# Tuning an antibody against a PPOX class F420-dependent oxidoreductase

The target is a PPOX class F420-dependent oxidoreductase from Chloroflexota, possibly just one domain of the protein. The site spans loops, helices and strands, and mixes many charged side chains with a few aromatic and aliphatic ones.

Target sequence: MPNTVIPDTHKDLVEKPYYAVVTTVMPDGQPQSTVVWADYDGEHIRFNTARGRQKDKNLQDNPKVTLVIVDPNNGFHWLEVRGTAEVTEEGGREQIEALSQKYTGQKYYYGYNTRTKPEDETRVVVRINATKVNLH

Starting antibody Fv: VH: EVQLVQSGAEVKKPGESLKISCKGSGYTFTKYRIGWVRQMPGKGLEWMGIINPSTSYIRYSPSFQGQVTISADKSITTAYLQWSSLKASDTAMYYCARADPASILDYWGQGTLVTVSS VL: DIVMTQTPLSSPVTLGQPASISCRSSQSVLSMDGDNMLSWLQQRPGQPPRLLIYDADNRESGVPDRFSGSGAGTDFTLKISRVEAEDVGVYYCMQQDIFPHTFGGGTKVEIK

Predicted complex (target, then binder):
Amino acid sequence: MPNTVIPDTHKDLVEKPYYAVVTTVMPDGQPQSTVVWADYDGEHIRFNTARGRQKDKNLQDNPKVTLVIVDPNNGFHWLEVRGTAEVTEEGGREQIEALSQKYTGQKYYYGYNTRTKPEDETRVVVRINATKVNLH
Amino acid sequence: EVQLVQSGAEVKKPGESLKISCKGSGYTFTKYRIGWVRQMPGKGLEWMGIINPSTSYIRYSPSFQGQVTISADKSITTAYLQWSSLKASDTAMYYCARADPASILDYWGQGTLVTVSS
Amino acid sequence: DIVMTQTPLSSPVTLGQPASISCRSSQSVLSMDGDNMLSWLQQRPGQPPRLLIYDADNRESGVPDRFSGSGAGTDFTLKISRVEAEDVGVYYCMQQDIFPHTFGGGTKVEIK
Repeated sequence: MPNTVIPDTHKDLVEKPYYAVVTTVMPDGQPQSTVVWADYDGEHIRFNTARGRQKDKNLQDNPKVTLVIVDPNNGFHWLEVRGTAEVTEEGGREQIEALSQKYTGQKYYYGYNTRTKPEDETRVVVRINATKVNLH
Repeated sequence: EVQLVQSGAEVKKPGESLKISCKGSGYTFTKYRIGWVRQMPGKGLEWMGIINPSTSYIRYSPSFQGQVTISADKSITTAYLQWSSLKASDTAMYYCARADPASILDYWGQGTLVTVSS
Repeated sequence: DIVMTQTPLSSPVTLGQPASISCRSSQSVLSMDGDNMLSWLQQRPGQPPRLLIYDADNRESGVPDRFSGSGAGTDFTLKISRVEAEDVGVYYCMQQDIFPHTFGGGTKVEIK
């Protein structure tokens, strides 16, 4: 099971509420990039999405994924992770709630940050099994 | 091939009950939701509500909450729309549609015409 | 509820000429994941609706490439590059970002 060890020099990039750009591959081969909230569990860089979103559909067809986080205060301080996505429904609600607290300070995601109820969607955890990590 | 086949046209009187059906085939029924859409004669489309057949979770548009009942029987891959007491204003075409996880309505039934006249 | 406003109400078009249909939402339909949660449907006379475009600009399989969608946030456009006789019908936008999901009022495309 590949995992990602982020050294202390770059842990700020995955621990602070910096926006991540995730890139997935469309059915026609076109890269598509979107901005996401990300976290790090000590083994994997992760993000959250919902079933049926374009990035979820892309990853079901082609699990190749790239994620970039740039320090907003230092454009020479950034990381790129390349790998394959593992998408799971278990823990998806818990992760989006934790990400909401990390990025907005709000304890709850549903009812404060969105009008969608938990039953209206299926949140998923996306773990990146890294094949390459570029630190800058 | 994904298909949604709806029950046949209905002619009813005010105050009568009615249950119309939408049978899905060609896909895993419990992996998708079923939405219901009303189209009154000469009018546009109105979103009525949606059901998740695997959990029985239902969301209604506020305009239809308490006016109709949406249900499903996953053992026969069928969704239902029902009225306990029809009104003349319920005269319309009713469509079912399959909703993917993002609620995109990708396949539609042929429609069921309901005519309610005194 | 998000109000979806379509213009024009009717679009008479000469065969072979372009048509352009506007849909404006009362608030953004951009999801937190960065997807524009907007679909375009076609309803030919006497037929059920048919999905043309999803996520604002993705053409559904089997839809001719003369149909294209564009826009983001609150302002969306469906274009038909060269209208054919089979394109006669009513076109609806629909948002699926926030419950209840809502349709635009429709735009009738007809040959003049």

Antibody residues carry H: for the heavy chain or L: for the light chain, and target residues have no prefix. Numbering runs sequentially along each chain and follows no antibody scheme. Every structure and binding effect here is computed, not measured.

In the starting model, the light chain's first hypervariable loop, CDR-L1, lies against Trp37, Thr49, Arg53, Tyr109 and Arg123, while CDR-L3 meets Arg115. CDR-H2 faces Lys117, Glu119 and Asp120, and CDR-H3 reaches Arg51, Gly52 and Lys57. Each mutant is built on and compared with the baseline, the best design so far.

## 1. What does L:S31Y + L:D33Y do in CDR-L1?

It is predicted to weaken binding greatly. In the baseline, L:Ser31 hydrogen-bonds to Arg53, while L:Asp33 hydrogen-bonds to Thr49 and forms salt bridges with Arg53 and Arg123. The tyrosines remove a negative charge and add bulk, either of which could be costly. The mutant cannot be placed reliably on the target, so its contacts are unknown. The starting design stays.

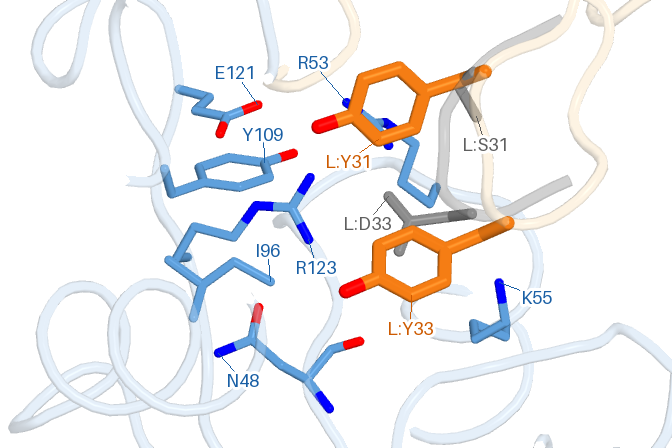
L:S31Y + L:D33Y is laid onto the baseline pose near Arg53, Lys55 and Arg123, with old side chains gray, new ones orange and target residues blue. Here and below, any dashes link polar atoms that lie close in one sampled model; the text follows the consensus of the predictions, so the two can differ.

## 2. How does H:Y57K + L:S31R fare?

The calculation strongly disfavors it, and it is dropped. H:Tyr57 in CDR-H2 rests against Glu119 and hydrogen-bonds to Asp120. Lysine might seem suited to those acids, but the other change puts a positive charge where L:Ser31 meets Arg53. Repulsion there is plausible, although without a dependable structure or separate tests neither change can be blamed.

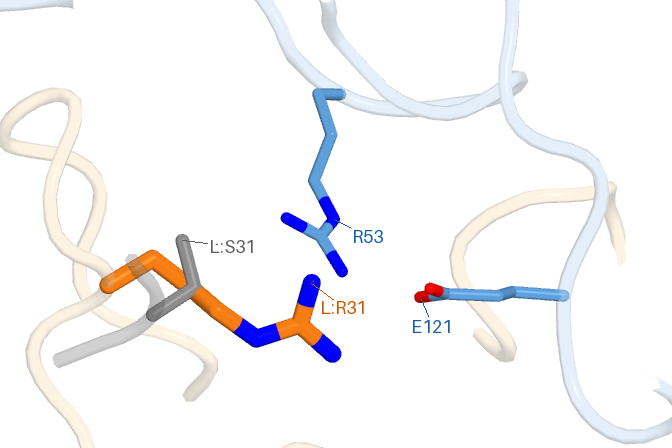
L:S31R is overlaid on the baseline pose beside Arg53 and Glu121.

## 3. What happens with H:R59N in CDR-H2?

This change is predicted to be very damaging and is not kept. H:Arg59 lies along Lys117, despite their like charges, and forms a salt bridge with Asp120. Asparagine is shorter and neutral. The mutant's placement is uncertain, but losing the reach and the salt bridge probably outweighs any relief from repulsion.

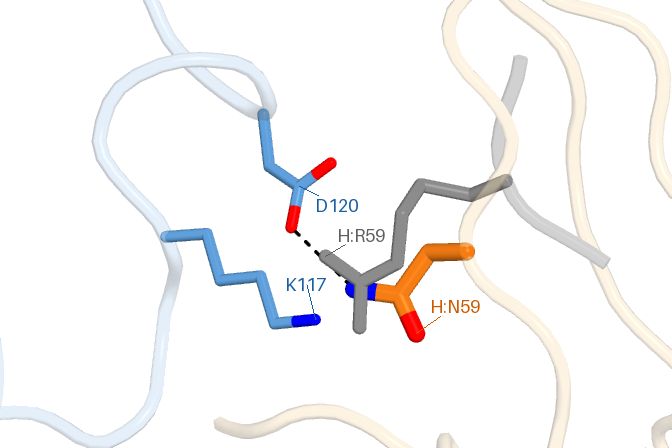
H:R59N is shown with Lys117 and Asp120.

## 4. What is the effect of L:M37Y in CDR-L1?

Predicted binding becomes much weaker, so methionine stays. The flexible side chain of L:Met37 rests on Arg53. A broad, rigid tyrosine ring may fit that space poorly, though no trustworthy model of the complex emerges to confirm this.

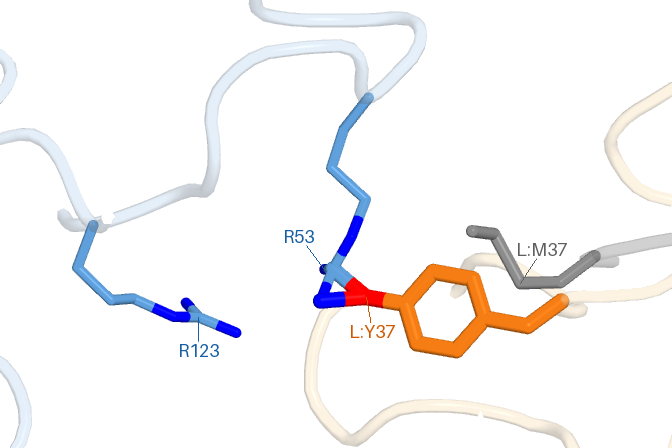
L:M37Y is shown with Arg53 and Arg123.

## 5. What follows from H:P101D + L:D33L + L:D55N?

The combination is heavily disfavored by the calculation and set aside. H:Pro101 in CDR-H3 sits against Arg51, and L:Asp55 in CDR-L2 only grazes Gln54 and Lys57. Leucine cannot reproduce the salt bridges or side-chain hydrogen bond of L:Asp33. That makes it a reasonable suspect, but the changes come together and the new contacts are unresolved.

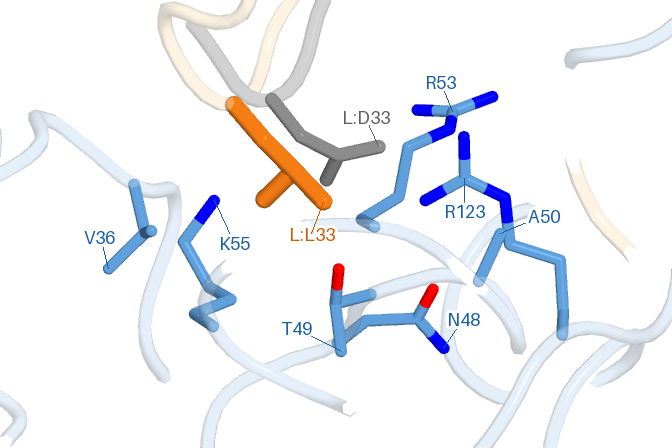
L:D33L is laid onto the baseline pose among Thr49, Arg53, Lys55 and Arg123.

## 6. How does H:R59G + L:F99L compare with the baseline?

It is predicted to weaken binding sharply, and the baseline holds. Glycine removes the side chain that pairs with Asp120, while L:Phe99 in CDR-L3 has only marginal contact with Arg115 to lose. No clear binding geometry emerges. The result agrees with mutant 3 on the value of H:Arg59, although the leucine may contribute.

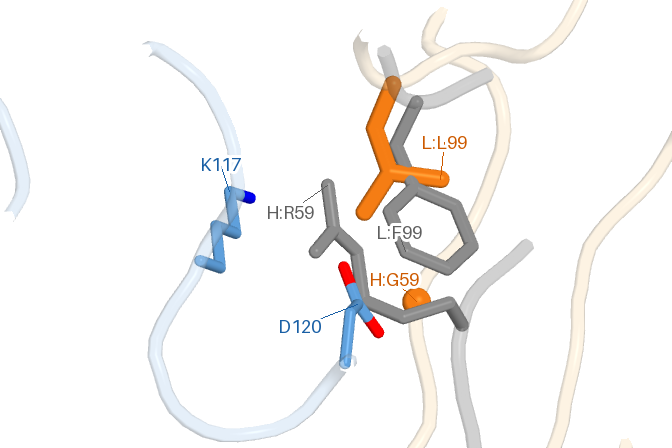
H:R59G + L:F99L is shown with Lys117 and Asp120.

## 7. What comes of L:D33F + L:D35G?

The pair is predicted to be highly damaging and is discarded. L:Asp35, also in CDR-L1, leans on Arg53 and hydrogen-bonds to the backbone of Gln54. Replacing both aspartates strips negative charge from a loop facing arginines, and glycine may also loosen it. These remain inferences, since the mutant has no reliable modelled position.

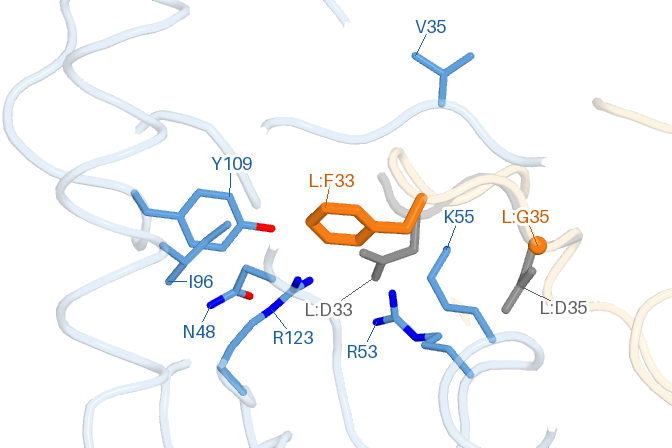
L:D33F + L:D35G is overlaid on the baseline pose near Arg53, Lys55, Tyr109 and Arg123.

## 8. What does H:P101W + L:Q27E + L:S31Q do?

The calculation disfavors it by a wide margin, leaving the starting design in place. Larger side chains replace H:Pro101 beside Arg51 and L:Ser31 beside Arg53. L:Gln27 in CDR-L1 just brushes Arg115, which glutamate could in principle attract. Crowding elsewhere may outweigh that attraction, but the modelled complex is too uncertain to show it.

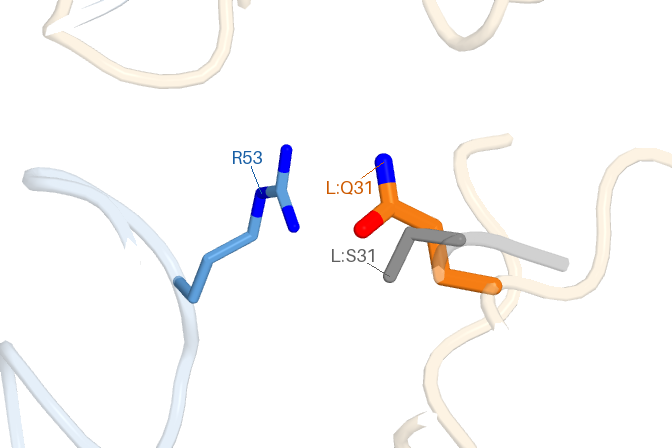
L:S31Q is laid onto the baseline pose next to Arg53.

## 9. How does L:M32F fare in CDR-L1?

It is predicted to strengthen binding and becomes the baseline. L:Met32 lies against Trp37 and Tyr109, and phenylalanine keeps those contacts while also reaching Ile96. Its ring probably fills this hydrophobic patch more completely.

Nearby, L:Asp35 settles against Gln54. The gain comes despite losing the salt bridge from H:Asp100 to Lys57 and the hydrogen bond from L:Ser31 to Arg53.

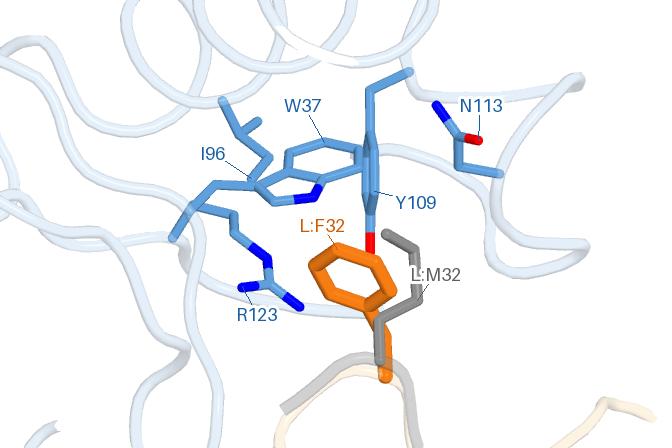
L:M32F is shown with Trp37, Ile96 and Tyr109.

## 10. What happens with L:S31H?

A large loss of binding is predicted, and the mutant is not adopted. L:Ser31 now makes only glancing contact with Arg53. Histidine's larger ring may be hard to accommodate among these neighbors, but there is no dependable structure to explain the result.

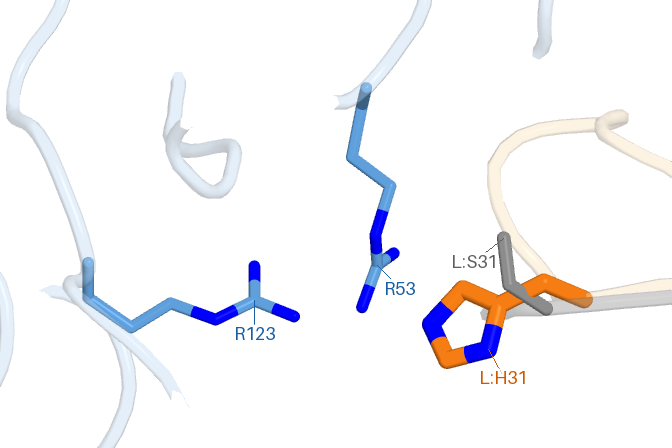
L:S31H is shown with Arg53 and Arg123.

## 11. What is the effect of H:Y57H + L:S31H + L:M37D?

The calculation favors this combination, and all three changes are carried forward. L:Asp37 forms a salt bridge with Arg53, where methionine offered only packing. L:His31 lies against the same arginine and hydrogen-bonds to it. H:His57 keeps the contact with Glu119 but lacks tyrosine's hydrogen bond to Asp120.

The surrounding charges rearrange. H:Arg59 gains a salt bridge with Glu119 and its charge is no longer close to Lys117, while H:Asp100 pairs with Lys57 again. L:Asp33 gives up its salt bridge to Arg53 and comes near the like-charged Glu121, and L:Asp35 stops resting on Arg53.

The histidine disfavored in mutant 10 is thus acceptable in new company. Perhaps L:Asp37 makes room for it or repositions Arg53, but no single change can be credited.

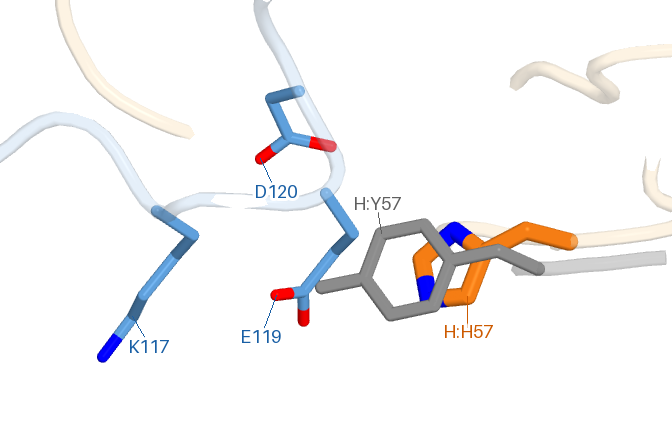
H:Y57H is shown with Lys117, Glu119 and Asp120.

## 12. What does L:E60A do in CDR-L2?

The change is predicted to be advantageous and joins the baseline. Neither glutamate nor alanine makes lasting contact with the target here. Elsewhere, H:Pro101 gains packing against Gly52, but the contacts do not explain why removing this charge helps.

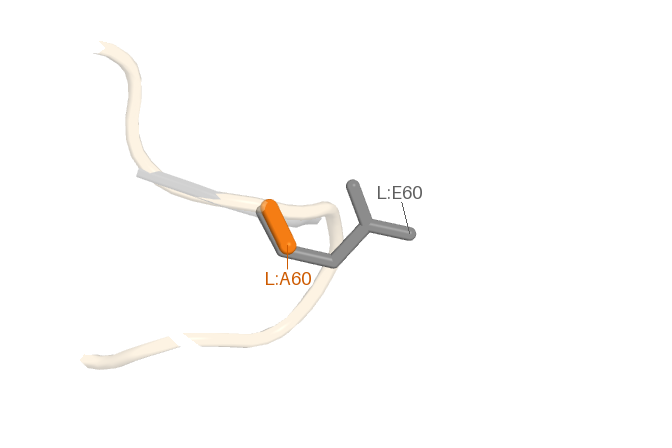
L:E60A is shown with no target residue close enough to draw.

## 13. How does H:D100Q + L:F32I compare with the baseline?

It is predicted to weaken binding severely and is dropped. In this baseline H:Asp100, in CDR-H3, only skims Lys57, as does glutamine. The contrast is greater in the light chain, where L:Phe32 sits against Trp37 and Tyr109 but isoleucine scarcely reaches Tyr109 and Asn113.

L:Asp33 also loses its hold on Thr49, and H:Arg59 its salt bridge with Glu119. A short, branched side chain probably fills the aromatic patch poorly, though the isoleucine is not tested alone.

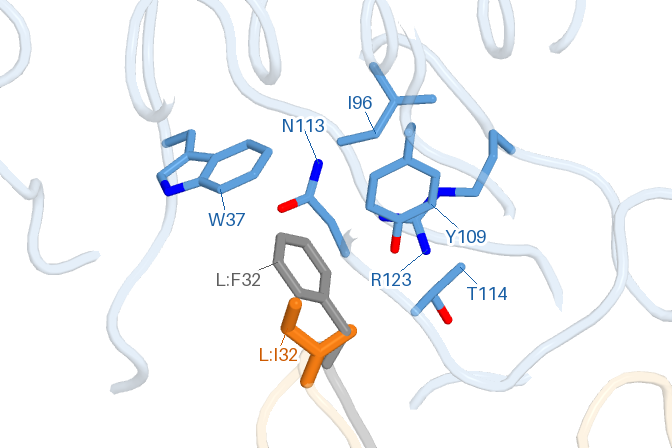
L:F32I is shown with Trp37, Ile96, Tyr109 and Asn113.

## 14. What follows from H:H57Y + L:D37K?

The pair is strongly disfavored by the calculation, so the baseline stands. H:His57 had met Glu119 and L:Asp37 had paired with Arg53, but the antibody now docks differently. H:Tyr57 contacts Thr104 and Tyr112 and hydrogen-bonds to Asn113, while L:Lys37 lies against Tyr108 and hydrogen-bonds to it.

Since tyrosine was compatible with the original arrangement, repulsion between the lysine and Arg53 is the likelier cause. New contacts need not mean a better design.

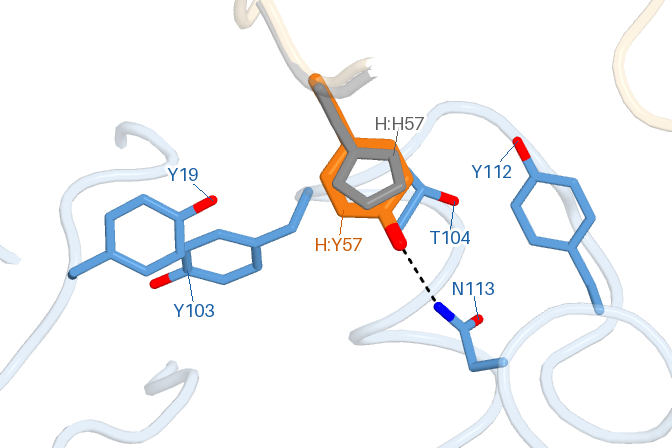
H:H57Y is shown near Thr104, Tyr112 and Asn113, with the baseline antibody laid onto the mutant's pose.

## 15. What happens with H:P101Q in CDR-H3?

It is predicted to be tolerated, leaving binding about the same, and proline is retained. H:Pro101 touches Arg51 and Gly52, whereas glutamine keeps only the Arg51 contact. The proline ring therefore seems dispensable.

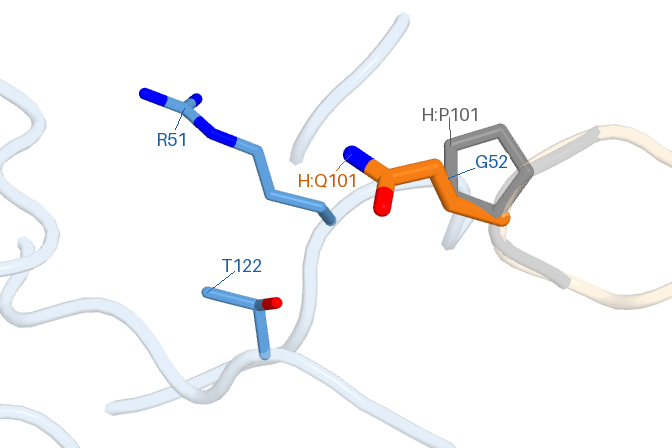
H:P101Q is shown with Arg51, Gly52 and Thr122.

## 16. How does the framework change L:Y54K fare?

Binding is predicted to weaken, so tyrosine stays. L:Tyr54 sits at the fringe of the interface, just within reach of Gln54 and Lys57. Lysine brings a positive charge close to Lys57, and the two probably repel. Even a position with little contact can be sensitive to charge.

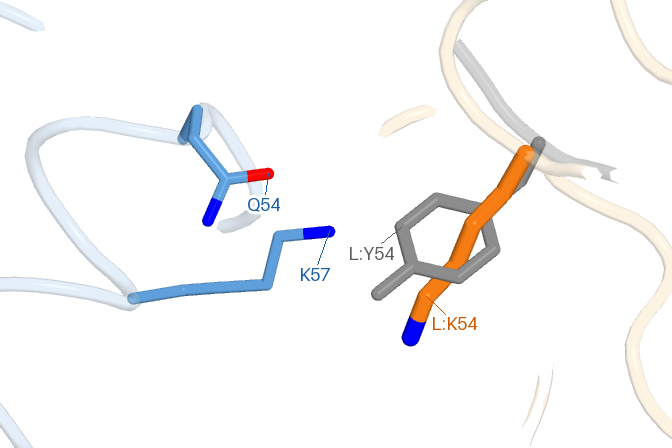
L:Y54K is shown with Gln54 and Lys57.

## 17. What comes of H:S103Y + L:I98V?

The pair is predicted to strengthen binding, and both changes are kept. H:Ser103 in CDR-H3 has no consistent partner, whereas the longer tyrosine lies against Asp120 and hydrogen-bonds to its backbone. In CDR-L3, valine preserves the contact that L:Ile98 made with Arg115. L:His31 loses its hydrogen bond to Arg53. Tyrosine's added reach is a plausible explanation, but the changes are not tested separately.

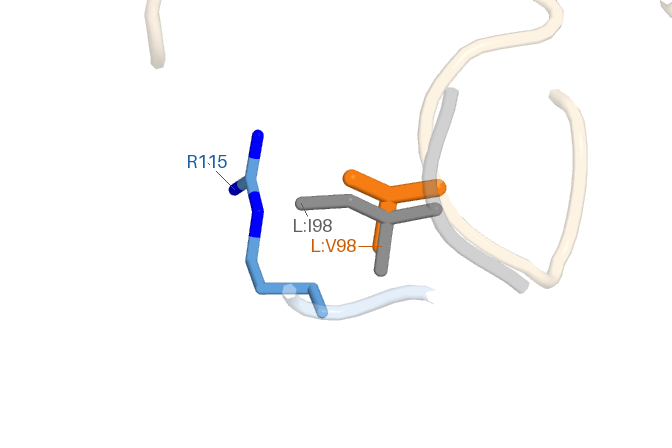
L:I98V is shown with Arg115.

## The resulting design

Mutant 17 is the best design overall, with far stronger predicted binding than the start and a confidently modelled interface. It carries H:Y57H + H:S103Y + L:S31H + L:M32F + L:M37D + L:E60A + L:I98V.

Final sequence: VH: EVQLVQSGAEVKKPGESLKISCKGSGYTFTKYRIGWVRQMPGKGLEWMGIINPSTSHIRYSPSFQGQVTISADKSITTAYLQWSSLKASDTAMYYCARADPAYILDYWGQGTLVTVSS VL: DIVMTQTPLSSPVTLGQPASISCRSSQSVLHFDGDNDLSWLQQRPGQPPRLLIYDADNRASGVPDRFSGSGAGTDFTLKISRVEAEDVGVYYCMQQDVFPHTFGGGTKVEIK

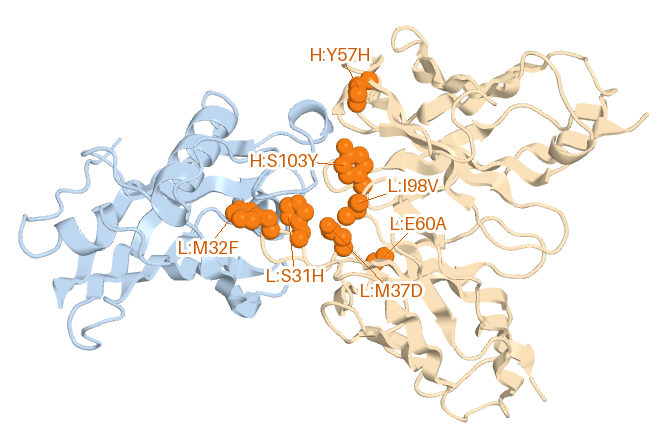
The whole final complex shows the target in pale blue and the antibody in pale orange, with side chains that differ from the start as orange spheres.

## What this target wants from a binder

The predictions favor an acidic CDR-L1 facing the target's arginines. In the final model, L:Asp35 and L:Asp37 pair with Arg53, while L:Asp33 pairs with Arg123 and hydrogen-bonds to Thr49. Beside them, the aromatic ring of L:Phe32 is favored against Trp37, Ile96 and Tyr109. L:His31 is favored only in combination, in the mutant that also brings L:Asp37 and H:His57.

At the acidic Glu119 and Asp120, the calculation prefers the long, positive H:Arg59, supported by the rings of H:His57, H:Tyr103 and L:Phe99. Arg115 is met by a salt bridge from L:Asp97, packing from L:Val98 and hydrogen bonds from L:Gln27 and the L:Ser28 backbone. H:Pro101 can give way to glutamine, and alanine is preferred to L:Glu60 for reasons that remain unclear.

The predictions argue against shortening H:Arg59, putting tyrosine at L:37 or adding positive charge beside Lys57. With less certainty, because the changes came in groups, they also disfavor positive residues facing Arg53, hydrophobic or aromatic replacements for L:Asp33, and isoleucine in place of L:Phe32.